Nanobody design against the Dyadobacter hemin receptor

The site on the Dyadobacter hemin receptor poses a mixed chemical problem: its helices expose methionine, leucine and tyrosine among lysine, arginine and glutamate. A binder has to cover the nonpolar surface while accommodating charges of both signs. Structures and outcomes here are all computed, so every gain, loss or preservation of binding is a prediction rather than a measurement.

Target sequence, possibly one domain of the protein: MTDSKILIIKNSWFHIINNTENAGEYFYQVLFQLDPSLKPMFKTNTEEQSKKLVMMLSYVISKLNVLDQIMPQIEGLAQRHTKYGVSPDHYQIVGQALIQMLEYKLEKHWNEEIKAAWLEVYTILSGAMIQSTSEVYNV

Starting nanobody: EVQLVESGGGLVQAGGSLRLSCVASGIPVDEMILAWYRQPPGNERDWVATIYQELILYADSVKGRFTVSRDNAKNTLYLQMNSLEPEDTATYYCWDMLDDIWGQGTLVTVSS

Computed backbone of the complex, before any changes:
């Protein structure tokens, strides 16, 4: 990822968390509209899951310039999600919900440059999470 | 190796206040995603609050009554609990989200 794309992602995310509310709640609302069968897979209540999502995204975004240093933690998260039934197909639906939440929360600030930056980082992260689960099963 | 040790629990009357501590070792607390959970007797663990950097999020049930803070020099996370109610009775845990590490807990009993 380029430094300019990293800055786009940081600025857009910090705009959302500083100037809007309930980004995580909106994400899960969209996610469950896209695929209602996902709802039972999230055993904790939506409030808790929404706050965990916001915290995890904030952590990852703060570390985008050193993403390779946090990959073990991201891979550990992916392995725990696999134990709870999350599959590679679910990451595509998650990506759609993420983009829709960003578009909604950014409103008039949303543009194709921001969308492209977020799709790139999501492709990197979801690819690493999918690869990690495949390696676990191939042992 | 990350370790978390909670302390500060005890018996307190309804309406009272109590401050819990979670001392971390192995990683600076300002680099962690830390959470407070509580487990009422005979129940599952409930989320209370989470902190990362300057972002602090609270469960609706404790918002306005509980405050999370940290002291980076002491590598310690705090939970200030005010206006305590009997339903706040629980074992309180701190949790390192990224490493999936829990402390051993500290018991808070709120009497009527």

Numbering is sequential along each chain and follows no antibody scheme. Each design is made from and compared with the baseline, the best design so far. Replacements are always in the nanobody, whose binding loops are CDR1, CDR2 and CDR3.

Design 1. The replacement is Leu98 to Tyr in CDR3, where leucine rests against the target's Met56, Tyr59 and Gln73. The design is far inferior by the score. The model finds no reliable placement for it, possibly because a long, rigid ring does not fit the space that leucine fills.

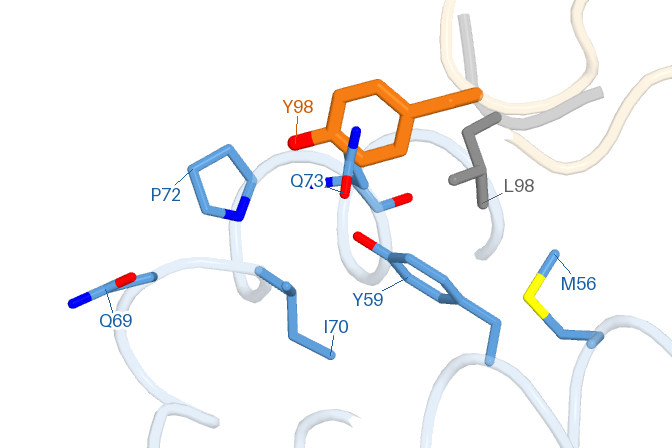
Leu98 to Tyr, overlaid on the baseline pose near target Met56, Tyr59 and Gln73, with the old side chain gray, the new one orange and target residues blue. Dashes in these pictures mark polar contacts in a single prediction; the description keeps to bonds found in a majority of the models.

Design 2. This design combines Pro28 to Ala, Val29 to Ile and Ile33 to Val in CDR1 with Met97 to Phe in CDR3. Pro28 and Val29 have no stable target contacts, while Ile33 lies on the target's Met55 and Tyr59. Met97 touches target Lys52 and Met56, and its backbone hydrogen-bonds to Arg80. By the model, the result is much less likely to bind. Its pose is uncertain; lost packing at 33 or crowding at 97 could contribute, but neither is isolated.

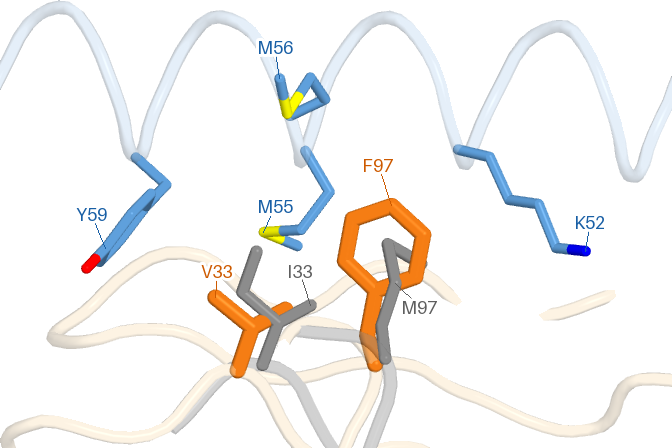
Met97 to Phe and Ile33 to Val, with target Lys52, Met55, Met56 and Tyr59.

Design 3. The single replacement Met97 to Leu alters the side chain lying against the target's Lys52 and Met56. The score rates it far inferior, and no dependable complex emerges. Both residues are hydrophobic, so shape is the likelier cause: leucine branches where methionine is slender and flexible.

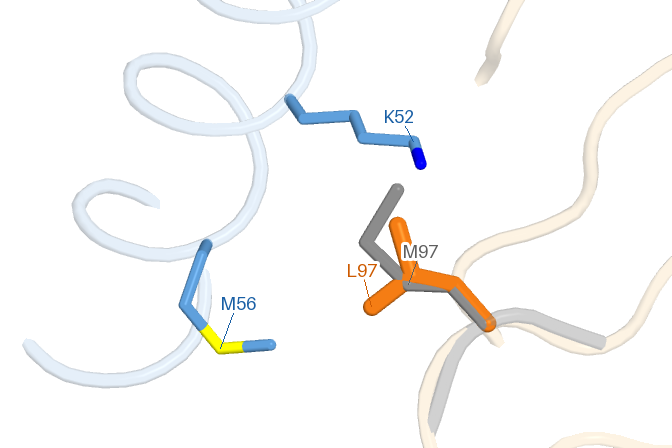
Met97 to Leu, beside target Lys52 and Met56.

Design 4. Ile33 to Asn accompanies three CDR2 replacements: Leu55 to Val, Leu57 to Phe and Tyr58 to Ser. Ile33, Leu55 and Leu57 all touch the target's Met55, with Ile33 also reaching Tyr59 and Leu57 reaching Lys51 and Val54. Tyr58 only grazes target Glu47 and Lys51. This combination is much less likely to bind, by the model, which cannot place it with confidence. Disturbing three sides of the hydrophobic cover over Met55 is a plausible explanation.

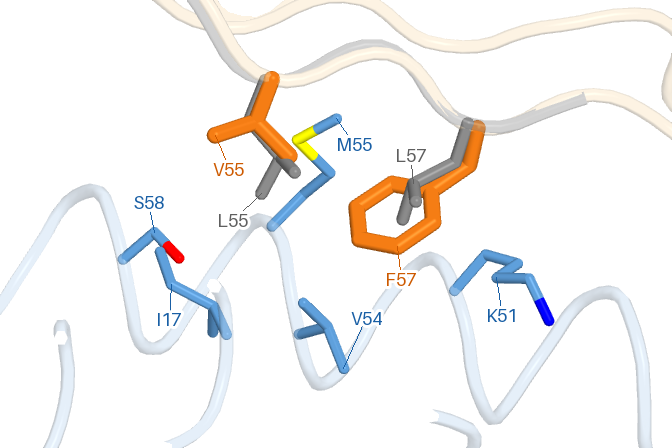
Leu57 to Phe and Leu55 to Val, overlaid on the baseline pose near target Ile17, Lys51, Val54 and Met55.

Design 5. The replacements are Glu31 to Val and Ile33 to Phe in CDR1, Thr50 to Trp in CDR2, and Asp100 to Tyr in CDR3. On the target, Glu31 brushes Tyr59, Ile33 meets Met55 and Tyr59, Thr50 meets Met55, and Asp100 lies against Arg80. By the score, the design is inferior by a wide margin. Its binding geometry is unresolved, perhaps because two new rings compete for room around Met55.

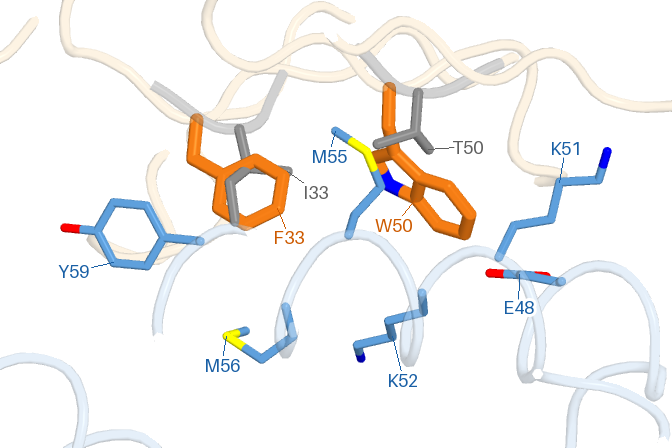
Ile33 to Phe and Thr50 to Trp, with target Lys51, Lys52, Met55 and Tyr59.

Design 6. Met97 to Glu puts a negative charge on the residue that touches the target's Lys52 and Met56 and bonds through its backbone to Arg80. The design is superior by the score and becomes the baseline. Glu97 keeps the backbone bond and now packs against target Leu77, although the binder's Ile33 loses contact with Met55. Glutamate probably preserves methionine's slender stem while offering a tip better suited to the basic surroundings.

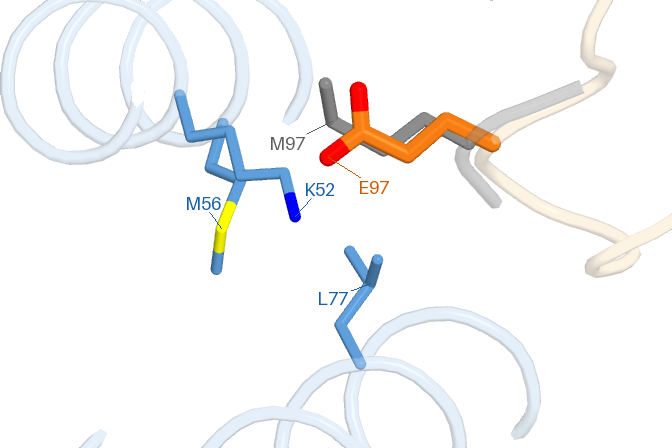
Met97 to Glu, with target Lys52, Met56 and Leu77.

Design 7. The replacement Leu55 to Ile moves the branch point of a CDR2 side chain that rests on the target's Met55. The model finds this design more likely to bind, and it is carried forward with Glu97. Ile55 keeps that contact and adds target Ile17. Elsewhere, the binder's Ile33 reaches Leu77, its Thr50 packs against Lys51, and its framework Tyr37 hydrogen-bonds to that lysine. Broader nonpolar contact and a small reseating of the binder may explain the gain.

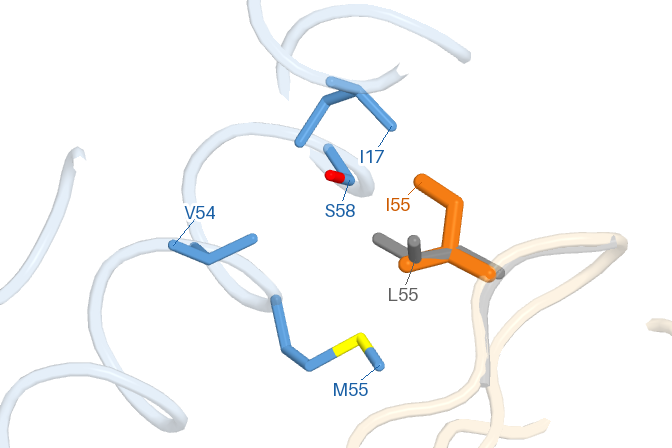
Leu55 to Ile, with target Ile17, Val54, Met55 and Ser58.

Design 8. This design introduces Thr50 to Asn, Glu97 to Gln, Leu98 to Ile and Asp99 to Asn. In the baseline, Thr50 hydrogen-bonds to the target's Lys51 and touches Met55, while Glu97 forms a salt bridge with Lys51 and touches Leu77. Leu98 contacts target Tyr59, Gln73 and Leu77, and Asp99 skims Arg80. The combination is superior by the score, and all four replacements enter the baseline. Asn50 bonds to the target backbone at Lys51, and Gln97 to the backbone at Lys52. Ile98 retains Tyr59 and Gln73, the backbones of 97 and 98 still bond to Arg80, and Asn99 stays peripheral. The amide bonds to a relatively rigid backbone may outweigh the lost salt bridge and the lost Tyr37 bond to Lys51, although no replacement can be credited alone.

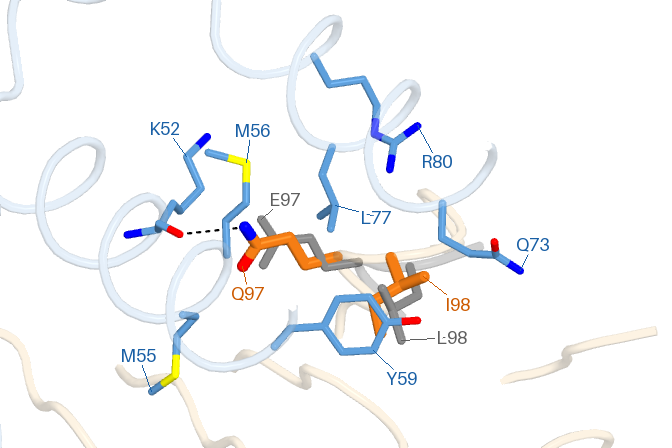
Glu97 to Gln and Leu98 to Ile, with target Lys52, Tyr59, Gln73, Leu77 and Arg80.

Design 9. Ile51 to Trp and Tyr52 to Arg in CDR2 join Asn99 to Thr and Asp100 to Gln in CDR3. Tyr52 packs against the target's Ser58, Tyr59 and Ser62 and hydrogen-bonds to Ser62. Ile51 lightly touches target Met55, Asn99 grazes Arg80, and Asp100 rests against it. The modelled likelihood of binding is much lower. Arg52 keeps the hydrogen bond but gives up Ser58 and sits near the target's positive Lys63, while Asn50 loses its bond to the target backbone. Repulsion and poorer packing may both contribute.

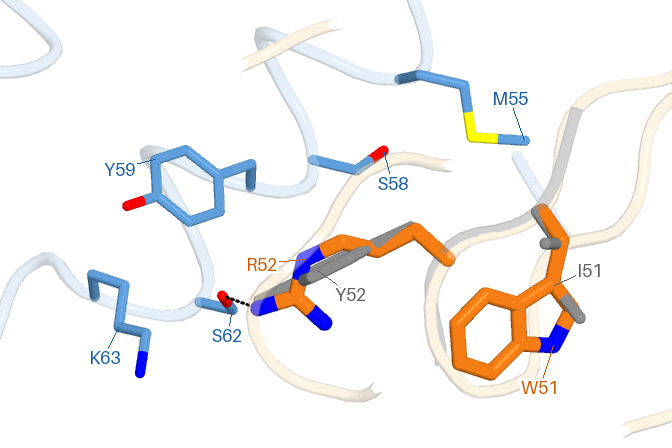
Tyr52 to Arg and Ile51 to Trp, with target Met55, Ser58, Tyr59, Ser62 and Lys63.

Design 10. Gln97 to Trp replaces the amide that bonds to the target's Lys52 backbone and packs against Lys52 and Leu77. The score marks the design as far inferior. Trp97 still touches Lys52 and keeps its backbone bond to Arg80, but the side-chain bond and Leu77 contact disappear. The binder's Asn50 also loses its hydrogen bond and its Trp95 leaves Lys52, suggesting that the bulky ring unsettles its neighbors.

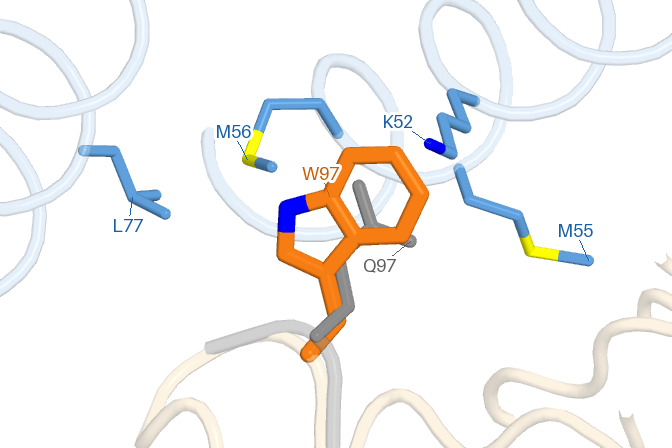
Gln97 to Trp, with target Lys52, Met55, Met56 and Leu77.

Design 11. The replacements are Tyr52 to Leu, Leu57 to Val, Ala59 to Val and Ile98 to Val. On the target, Tyr52 engages Ser58, Tyr59 and Ser62, and Leu57 covers Lys51, Val54 and Met55. Ala59 brushes Glu47, and Ile98 meets Tyr59 and Gln73. By the model, binding is much less likely. Leu52 loses Ser62, Val57 loses Val54, and Asn50 loses its hydrogen bond. These losses apparently outweigh a new Val98 contact with target Leu77 and a bond from the binder's Tyr37 to Lys52.

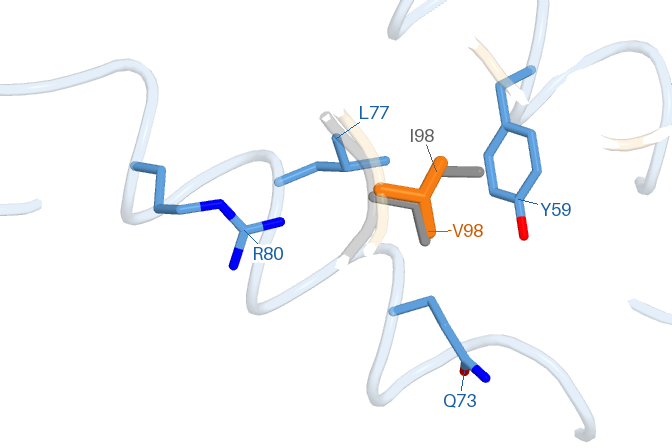
Ile98 to Val, with target Tyr59, Gln73, Leu77 and Arg80.

Design 12. Asn50 to Thr, Ile55 to Leu and Ile98 to Leu restore starting residues, alongside Gln97 to Leu. In the baseline, Asn50 and Gln97 bond to the target backbone, Ile55 touches target Ile17 and Met55, and Ile98 touches Tyr59 and Gln73. The result is far inferior by the score. Leu55 keeps both contacts and Leu98 trades Gln73 for Met56, but both amide bonds vanish and position 97 loses Leu77 and Arg80. The weakened polar anchoring is a likely cause, and design 3 also argues against leucine at 97.

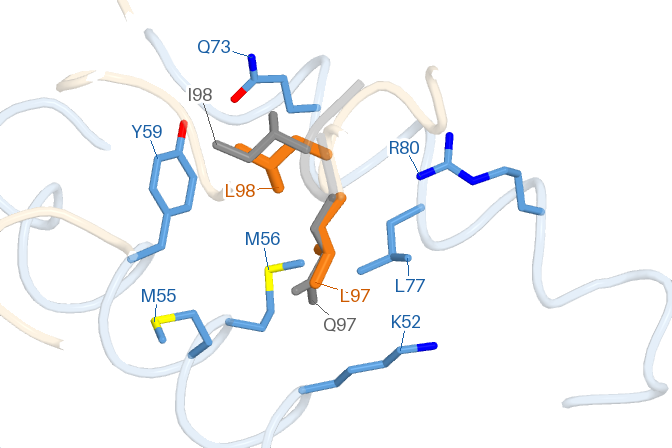
Ile98 to Leu and Gln97 to Leu, with target Lys52, Met56, Tyr59, Gln73, Leu77 and Arg80.

Design 13. Gln97 to Lys places a positive charge on the residue that links the target's Lys52, Leu77 and Arg80. The model considers the design much less likely to bind and gives no trustworthy pose. Lysine is slender, like the methionine, glutamate and glutamine accepted here, so repulsion from the target's basic residues is the probable difficulty.

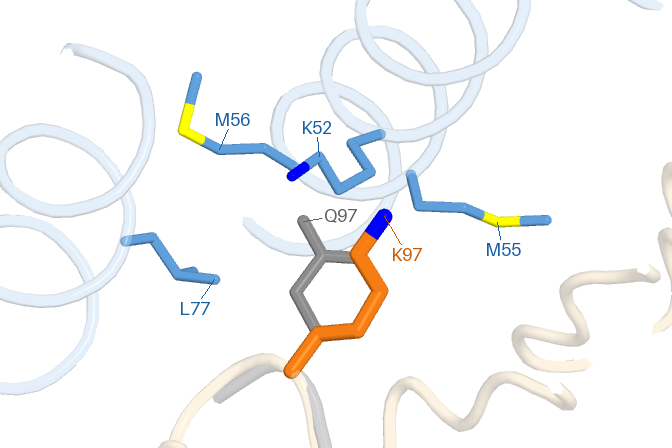
Gln97 to Lys, overlaid on the baseline pose near target Lys52, Met56 and Leu77.

Design 14. This design combines Asn50 to Thr, Leu57 to Lys, Gln97 to Phe and Ile98 to Leu. Asn50 and Gln97 bond to the target backbone, Leu57 covers target Lys51, Val54 and Met55, and Ile98 meets Tyr59 and Gln73. It proves far inferior by the score, with no well-defined complex. Removing both amides, adding a ring at 97 and bringing a positive charge near target Lys51 could each contribute.

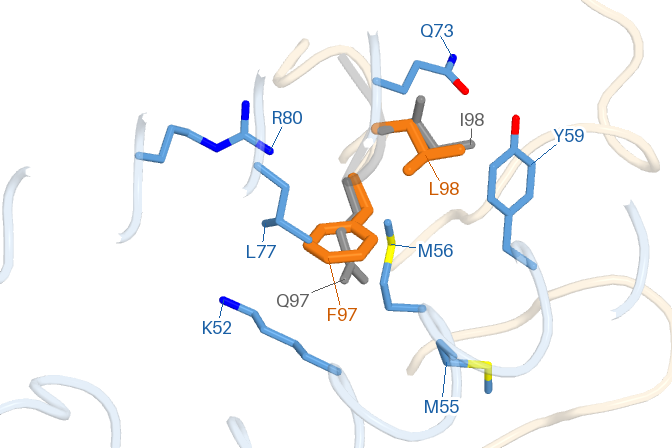
Gln97 to Phe and Ile98 to Leu, with target Lys52, Met56, Tyr59, Gln73 and Arg80.

Design 15. Ile51 to Leu changes a CDR2 residue with only marginal contact to the target's Met55. The design is about level by the score, so the baseline keeps Ile51. Leu51 makes the same glancing contact, which probably explains why the exchange matters little.

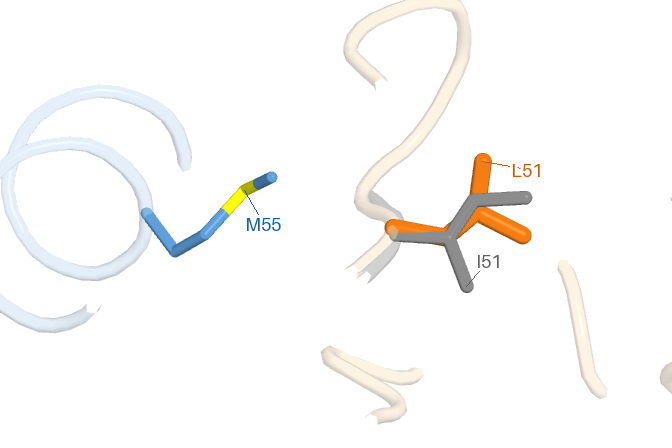
Ile51 to Leu, beside target Met55.

The best overall is design 8, which carries Thr50 to Asn, Leu55 to Ile, Met97 to Gln, Leu98 to Ile and Asp99 to Asn. It is far superior to the start by the score, and its interface is predicted with confidence.

Final nanobody: EVQLVESGGGLVQAGGSLRLSCVASGIPVDEMILAWYRQPPGNERDWVANIYQEIILYADSVKGRFTVSRDNAKNTLYLQMNSLEPEDTATYYCWDQINDIWGQGTLVTVSS

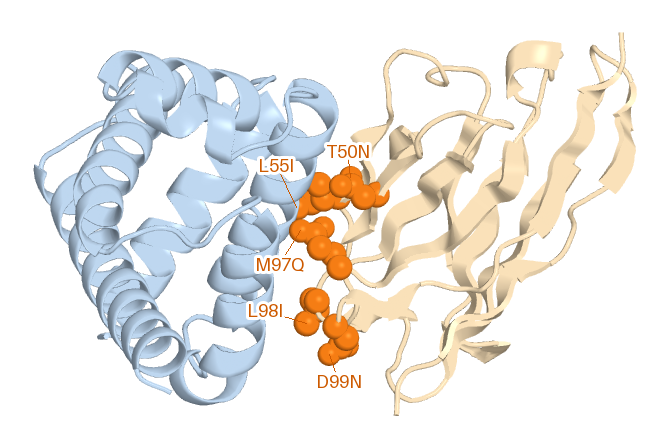
The whole final complex, with the target pale blue, the binder pale orange and side chains that differ from the start as orange spheres.

For this target, the predictions favor aliphatic cover around its Met55 and Tyr59, supplied by the binder's Ile33, Ile55, Leu57 and Ile98, with isoleucine preferred to leucine at 55. Binder position 97 favors a slender side chain with a neutral polar or acidic tip. In the best design, Gln97 and Asn50 bond to the target backbone, while the CDR3 backbone holds target Arg80. The binder's Tyr52 supplies a ring and a hydrogen bond at target Ser62, and its framework Tyr37 and Trp47, never varied, engage target Glu48 and its neighbors. The predictions disfavor leucine, tryptophan or lysine at 97 and tyrosine at 98. More tentatively, since the evidence comes from combined replacements, they disfavor bulky rings around the target's Met55 and positive charges near its Lys51 or Lys63.